# Designing a minibinder against the helical face of Csm2

The site on Csm2, a type III-A CRISPR-associated protein from Eubacterium, poses a mixed chemical problem. Its helices present hydrophobic side chains among lysines, arginine and aspartates, so a binder has to cover a greasy surface while accommodating charges of both signs. All structures and binding effects described here come from computation and have not been measured at the bench.

The target sequence is: MSEIAQKNSENQEITIGTSITLERLEKEQISVIAEAVIKDINDKNEEATANQIRNFLTGMVSIRNQLESNKTGQEEGGQTANREYLDNDIVQKLDSLKMRLVYQAARNNGNLKNLMKKANLVYLIDTIIKENAEDASGQNTTDKDIAKDFYLLANYVEALIAYHKYYESEKV

The starting binder, of 73 residues, is: QDIDELKEEFRELFLEVVEEEKDDFDNPDEMKEFLKELFETFYFLNSENDEDLEEFEEFFEELLDEYDDEFSQ

Structure prediction before any mutation:
Amino acid sequence: MSEIAQKNSENQEITIGTSITLERLEKEQISVIAEAVIKDINDKNEEATANQIRNFLTGMVSIRNQLESNKTGQEEGGQTANREYLDNDIVQKLDSLKMRLVYQAARNNGNLKNLMKKANLVYLIDTIIKENAEDASGQNTTDKDIAKDFYLLANYVEALIAYHKYYESEKV
Amino acid sequence: QDIDELKEEFRELFLEVVEEEKDDFDNPDEMKEFLKELFETFYFLNSENDEDLEEFEEFFEELLDEYDDEFSQ
């Protein structure tokens, strides 16, 4: 299950699964990729439950709120925060989110597991964690902006949820 | 894929689940069954092939042996 081709409403072939990277999310239309994932799931009757989706969203919202708080502080008081410390805290929250998602995917039925695989969520989270991880001295040695990477992931997840709700309403 | 990194990641998840869920299971067999599902789910999500599966299964059995001692108390 490495790479899957899906056709959108304009009959364009869109690949999903392992081909979904942060670079694709940055350079392509996130909504097109997210729709392809959810359409494939819906066509195969593999929809995750609302509770499974909500648990994931709650973790993303917490991290987003922290990033927005840091941005507000910078605009009011200038650049006094230790960016390296804040980035490490976000990385640890992402790691916790990944673990909770794997746990929730293991609980039952497998539908969240399939969504995570087709959307490539674990790989995307791991990429953010590894590119922004501190070394043993507590220094981030990469030139990556964790906020930018996280917002790409968050926007993608919101698109996945929006399309999930859309297809869920179509079936009722 | 660095299998040693995956082993360490799974160990952290395994131990967190054991610590948080030990009071929620009255039957050790139910906990072990869930931990096996956790292992399979973790491997499914983190690996593209089965090349390292046997090595990872051996690692999982070692973790279960450690857990067996703690759960039986």

The binder meets the target mainly through its first two helices. Each candidate is made from the best design so far, the incumbent, and is compared with it.

## The two contact helices

The first candidate changes binder glutamate 37 to methionine. This helix 2 residue rests against the target's Ala106 and forms a salt bridge with Lys113. The edit is predicted to be deleterious. Methionine only grazes Ala106 and cannot pair with the lysine, so it probably gives up a useful charge for little packing.

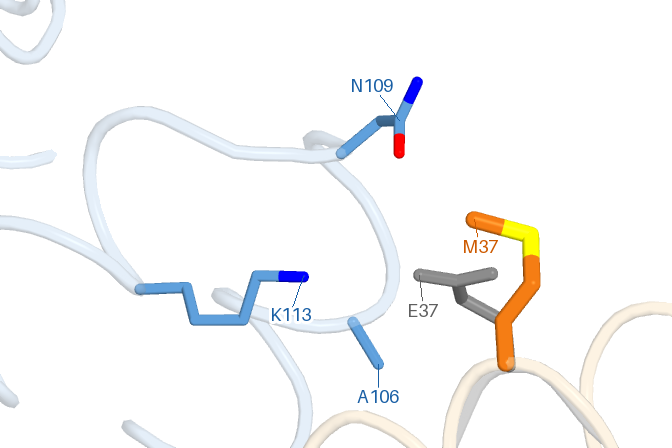
Glutamate 37 to methionine near Ala106, Asn109 and Lys113, with the old side chain gray, the new one orange and target residues blue. Throughout, dashed lines are the polar contacts of just the one model drawn; the description keeps to bonds found in a majority of the models.

Next, helix 1 takes two edits, glutamate 9 to glutamine and leucine 13 to valine. Glu9 pairs with target Lys98 while lying near the acidic Asp126, and Leu13 covers target Met99 and Val102. Together they are predicted to be strongly deleterious, and the binder can no longer be placed reliably. A shorter valine may fail to reach the hydrophobic patch, though neither edit is tested alone.

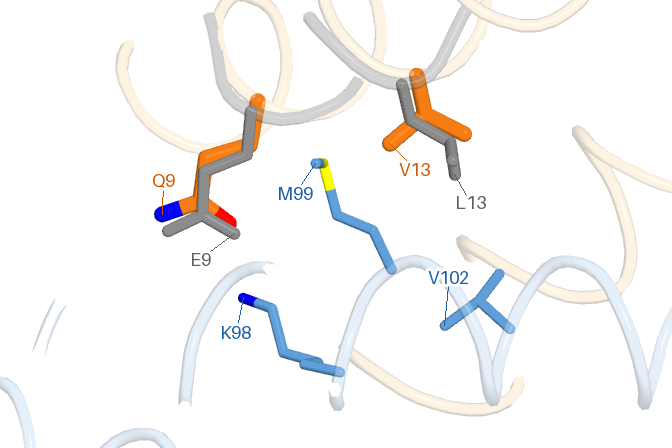
Glutamate 9 to glutamine and leucine 13 to valine, with target Lys98, Met99 and Val102.

At the end of helix 2, a candidate combines phenylalanine 44 to glutamate with asparagine 46 to threonine. Phe44 lies against target Met1, Lys113 and Lys117, with a backbone hydrogen bond to the last; Asn46 just brushes Val122 and Asp126. The pair is predicted to be neutral, and the incumbent stays. Glu44 forms salt bridges with both lysines and binder Glu21 gains one with Arg107, while Thr46 remains peripheral. These gains may offset the lost Met1 contact and the lost backbone hydrogen bonds from binder residues 44 and 47 to Lys117.

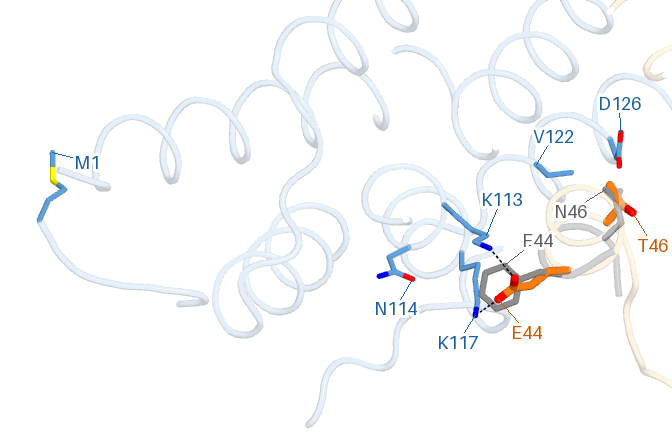
Phenylalanine 44 to glutamate and asparagine 46 to threonine, with target Met1, Lys113, Lys117, Val122 and Asp126.

In helix 3, glutamate 54 to aspartate alters a residue with no lasting hold on the target. The predicted effect is neutral. Aspartate keeps the charge and likewise stays clear of the interface.

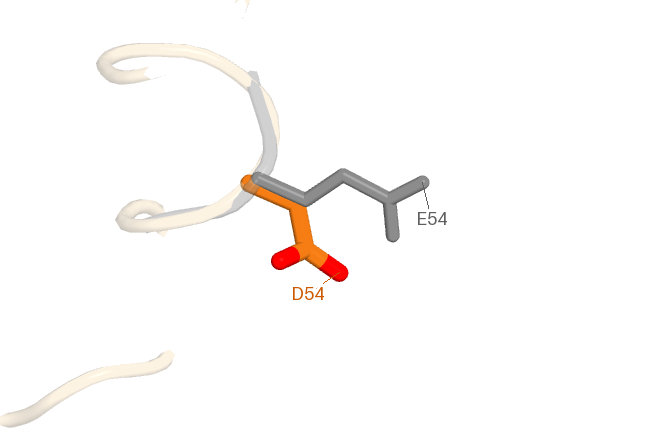
Glutamate 54 to aspartate, with no target residue near enough to draw.

Threonine 41 to isoleucine returns to helix 2, where the threonine sits against target Ala105, Ala106 and Lys113. This edit is predicted to be severely deleterious, leaving no dependable model of the complex. Alanines let a partner helix approach closely, so there may be no room for the larger side chain; losing the hydroxyl could also matter.

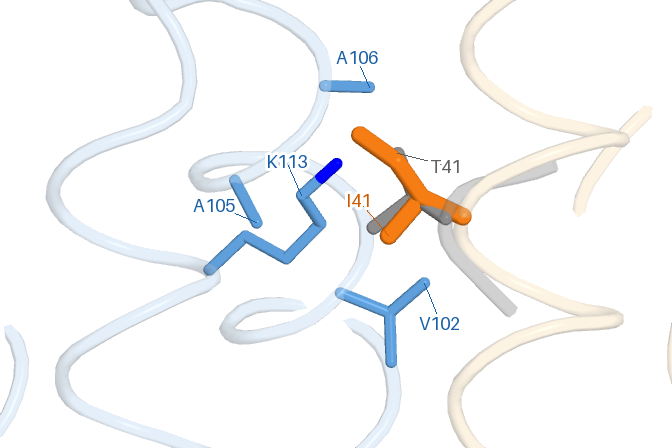
Threonine 41 to isoleucine, with target Val102, Ala105, Ala106 and Lys113.

Phenylalanine 44 to methionine replaces the ring lying against target Met1, Lys113 and Lys117. The prediction is deleterious. Methionine still touches both lysines and keeps its backbone hydrogen bond, and binder Thr41 gains a hydrogen bond to Lys113, but the Met1 contact and the bond from binder Ser47 to Lys117 disappear. Perhaps the lysines favor a ring's flat face or a carboxylate, and methionine offers neither.

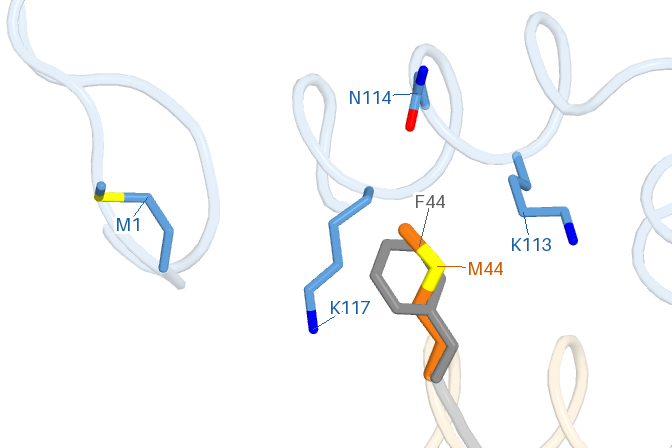
Phenylalanine 44 to methionine, with target Met1, Lys113, Asn114 and Lys117.

## The rim of the site

Glutamate 12 to arginine comes together with glutamate 48 to aspartate. Glu12, in helix 1, touches target Met99 and sits near the negative Asp95; Glu48, in the loop after helix 2, only skims Thr18. The combination is predicted to be beneficial and becomes the incumbent. Arg12 turns a repulsion into a salt bridge with Asp95, and Asp48 pairs with Lys117. Better charge matching is the likely reason, although the credit cannot be divided between the edits.

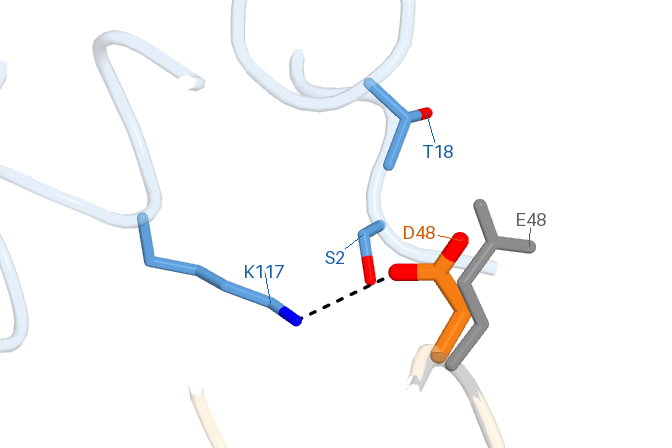
Glutamate 48 to aspartate, with target Ser2, Thr18 and Lys117.

At the binder's amino terminus, glutamine 1 to asparagine shortens a residue that does not consistently engage the target. Here the prediction is neutral. Asparagine is equally detached, and a new proximity between binder Glu9 and target Asp95 carries no evident cost.

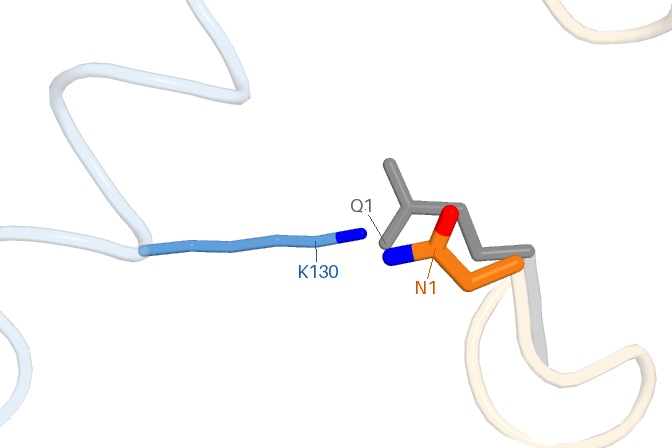
Glutamine 1 to asparagine, with target Lys130.

Another candidate changes glutamate 16 to tryptophan, at a helix 1 position that makes no persistent target contact. The edit is predicted to be beneficial and is carried forward with Arg12 and Asp48. The indole lies across target Met99 and Tyr103, and binder Asp24 takes over from Glu21 as the hydrogen-bond partner of Tyr103. Tryptophan probably helps by burying nonpolar surface that glutamate leaves unused.

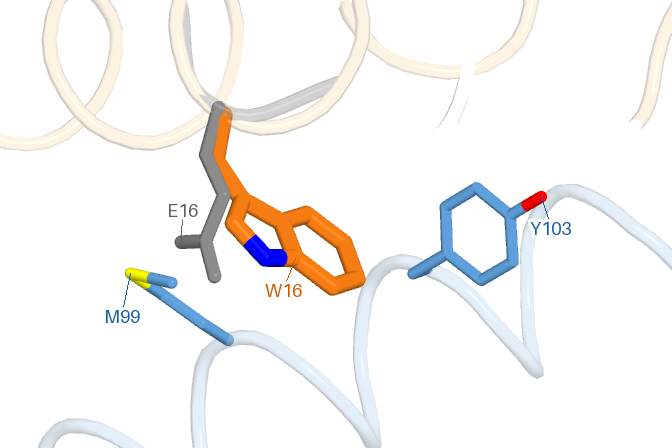
Glutamate 16 to tryptophan, with target Met99 and Tyr103.

Phenylalanine 44 to tyrosine adds a hydroxyl to the ring, which in this incumbent rests against target Lys113 and Lys117. It is predicted to be neutral, so phenylalanine remains. Tyrosine keeps the same packing and backbone hydrogen bond, suggesting that the ring does the work and the hydroxyl adds little.

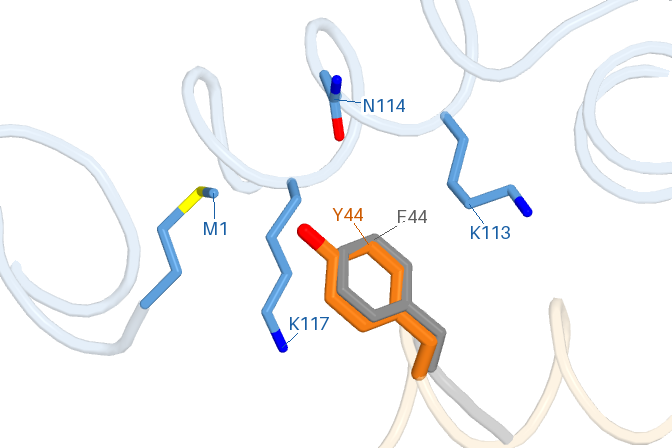
Phenylalanine 44 to tyrosine, with target Met1, Lys113, Asn114 and Lys117.

## The hydrophobic strip and its neighbors

Leucine 38 to glutamate changes the helix 2 residue covering target Val102 and Ala106. A strongly deleterious effect is predicted, with no trustworthy binding arrangement. The likely cause is the cost of stripping water from a carboxylate and burying it against side chains that cannot hydrogen-bond to it.

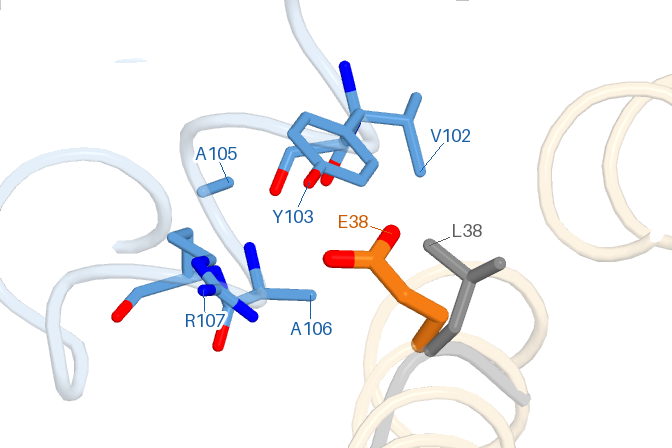
Leucine 38 to glutamate, laid onto the earlier design's pose, with target Val102, Tyr103, Ala105, Ala106 and Arg107.

Glutamate 9 to asparagine is then paired with lysine 36 to arginine. Glu9 bridges to target Lys98 but lies near both Asp95 and Asp126, while Lys36 has no regular target partner. The outcome is predicted to be neutral, and neither edit is kept. Neither new residue engages the target. Elsewhere, binder Glu5 pairs with Lys130, Arg12 approaches the positive Lys98, and Trp16 loses Met99. Attraction and repulsion at position 9 may roughly cancel, which casts more suspicion on Val13 in the earlier pairing without proving it responsible.

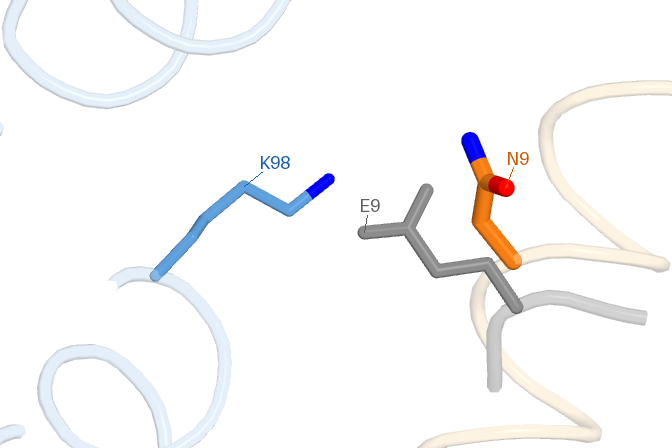
Glutamate 9 to asparagine, with target Lys98.

One candidate joins leucine 13 to methionine with leucine 45 to phenylalanine. Leu13 covers target Met99 and Val102, and Leu45 nestles among Lys113, Met116, Lys117 and Val122. These edits are predicted to be deleterious. Both replacements keep those neighbors, but target Lys117 loses its backbone hydrogen bonds with binder Phe44 and Ser47 and its salt bridge with Asp48. The bulkier Phe45 may displace the end of helix 2, though Met13 could contribute.

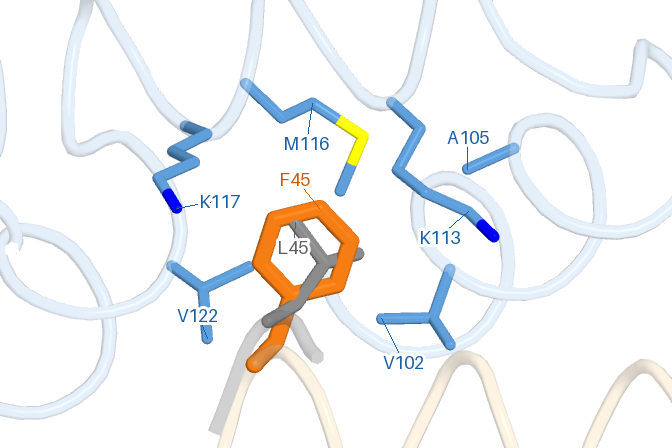
Leucine 45 to phenylalanine, with target Val102, Ala105, Lys113, Met116, Lys117 and Val122.

Tryptophan 16 to methionine replaces the indole lying over target Met99 and Tyr103. The exchange is predicted to be neutral, and tryptophan stays. Methionine reaches the same residues, while binder Glu21 gains a salt bridge with Arg100. Nonpolar coverage seems to matter more here than aromaticity.

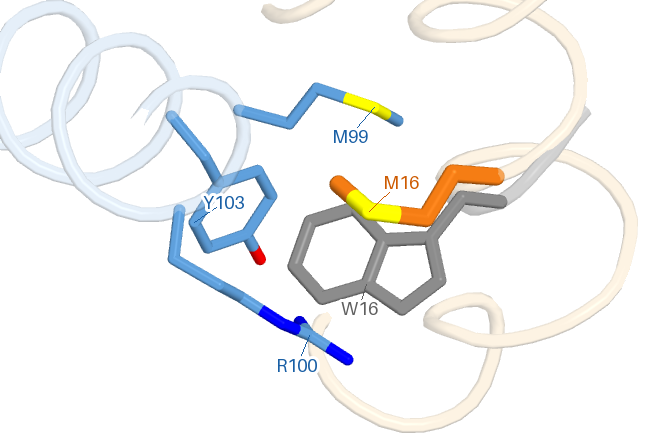
Tryptophan 16 to methionine, with target Met99, Arg100 and Tyr103.

Leucine 45 to tyrosine alters, on its own, the side chain lodged among target Lys113, Met116, Lys117 and Val122. The predicted effect is severely deleterious. Tyrosine keeps these neighbors and hydrogen-bonds to the Lys113 backbone, and binder Thr41 also bonds to Lys113, yet the salt bridge from binder Asp48 to Lys117 is lost. The contacts alone do not explain so large a drop. As with phenylalanine, the ring may be too bulky for this pocket.

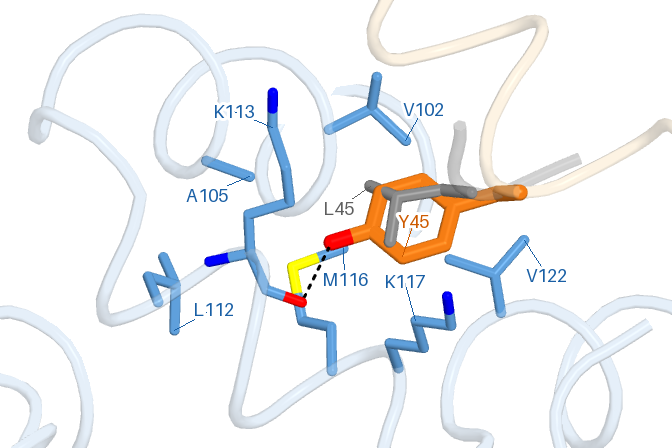
Leucine 45 to tyrosine, with target Val102, Ala105, Leu112, Lys113, Met116, Lys117 and Val122.

## What this face of Csm2 asks of a binder

The best design overall carries glutamate 12 to arginine, glutamate 16 to tryptophan and glutamate 48 to aspartate. It is predicted to be a large improvement on the start, with a confidently modelled interface.

Its sequence is: QDIDELKEEFRRLFLWVVEEEKDDFDNPDEMKEFLKELFETFYFLNSDNDEDLEEFEEFFEELLDEYDDEFSQ

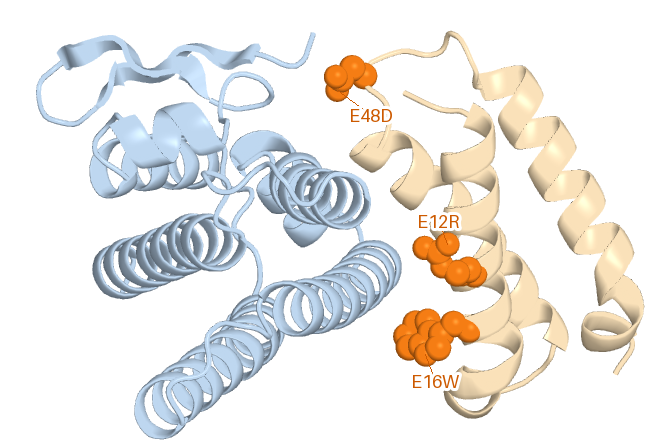
The final complex, with the target pale blue, the binder pale orange and side chains that differ from the start as orange spheres.

The predictions favor a closely fitted, largely nonpolar center. Binder Leu13 and Leu38 cover the target's Met99, Val102 and Ala106, the small Thr41 faces Ala105 and Ala106, and Leu45 fits beside Met116 and Val122. Position 16 benefits from a sizeable hydrophobic side chain, tryptophan or methionine, over Met99 and Tyr103. Val17 and Phe34 also cover Tyr103, but are never varied.

Around that center, the predictions favor complementary charge: binder Glu37 for target Lys113 and, as a pair, Arg12 for Asp95 and Asp48 for Lys117. Position 44 suits phenylalanine or tyrosine against the lysines, and accepts glutamate when Thr46 accompanies it. Conservative edits away from the interface change little.

The predictions argue against a charge at binder position 38, isoleucine at 41, aromatic rings at 45 and methionine at 37 or 44. Replacing Leu13 also looks risky, although that is only tested alongside other edits.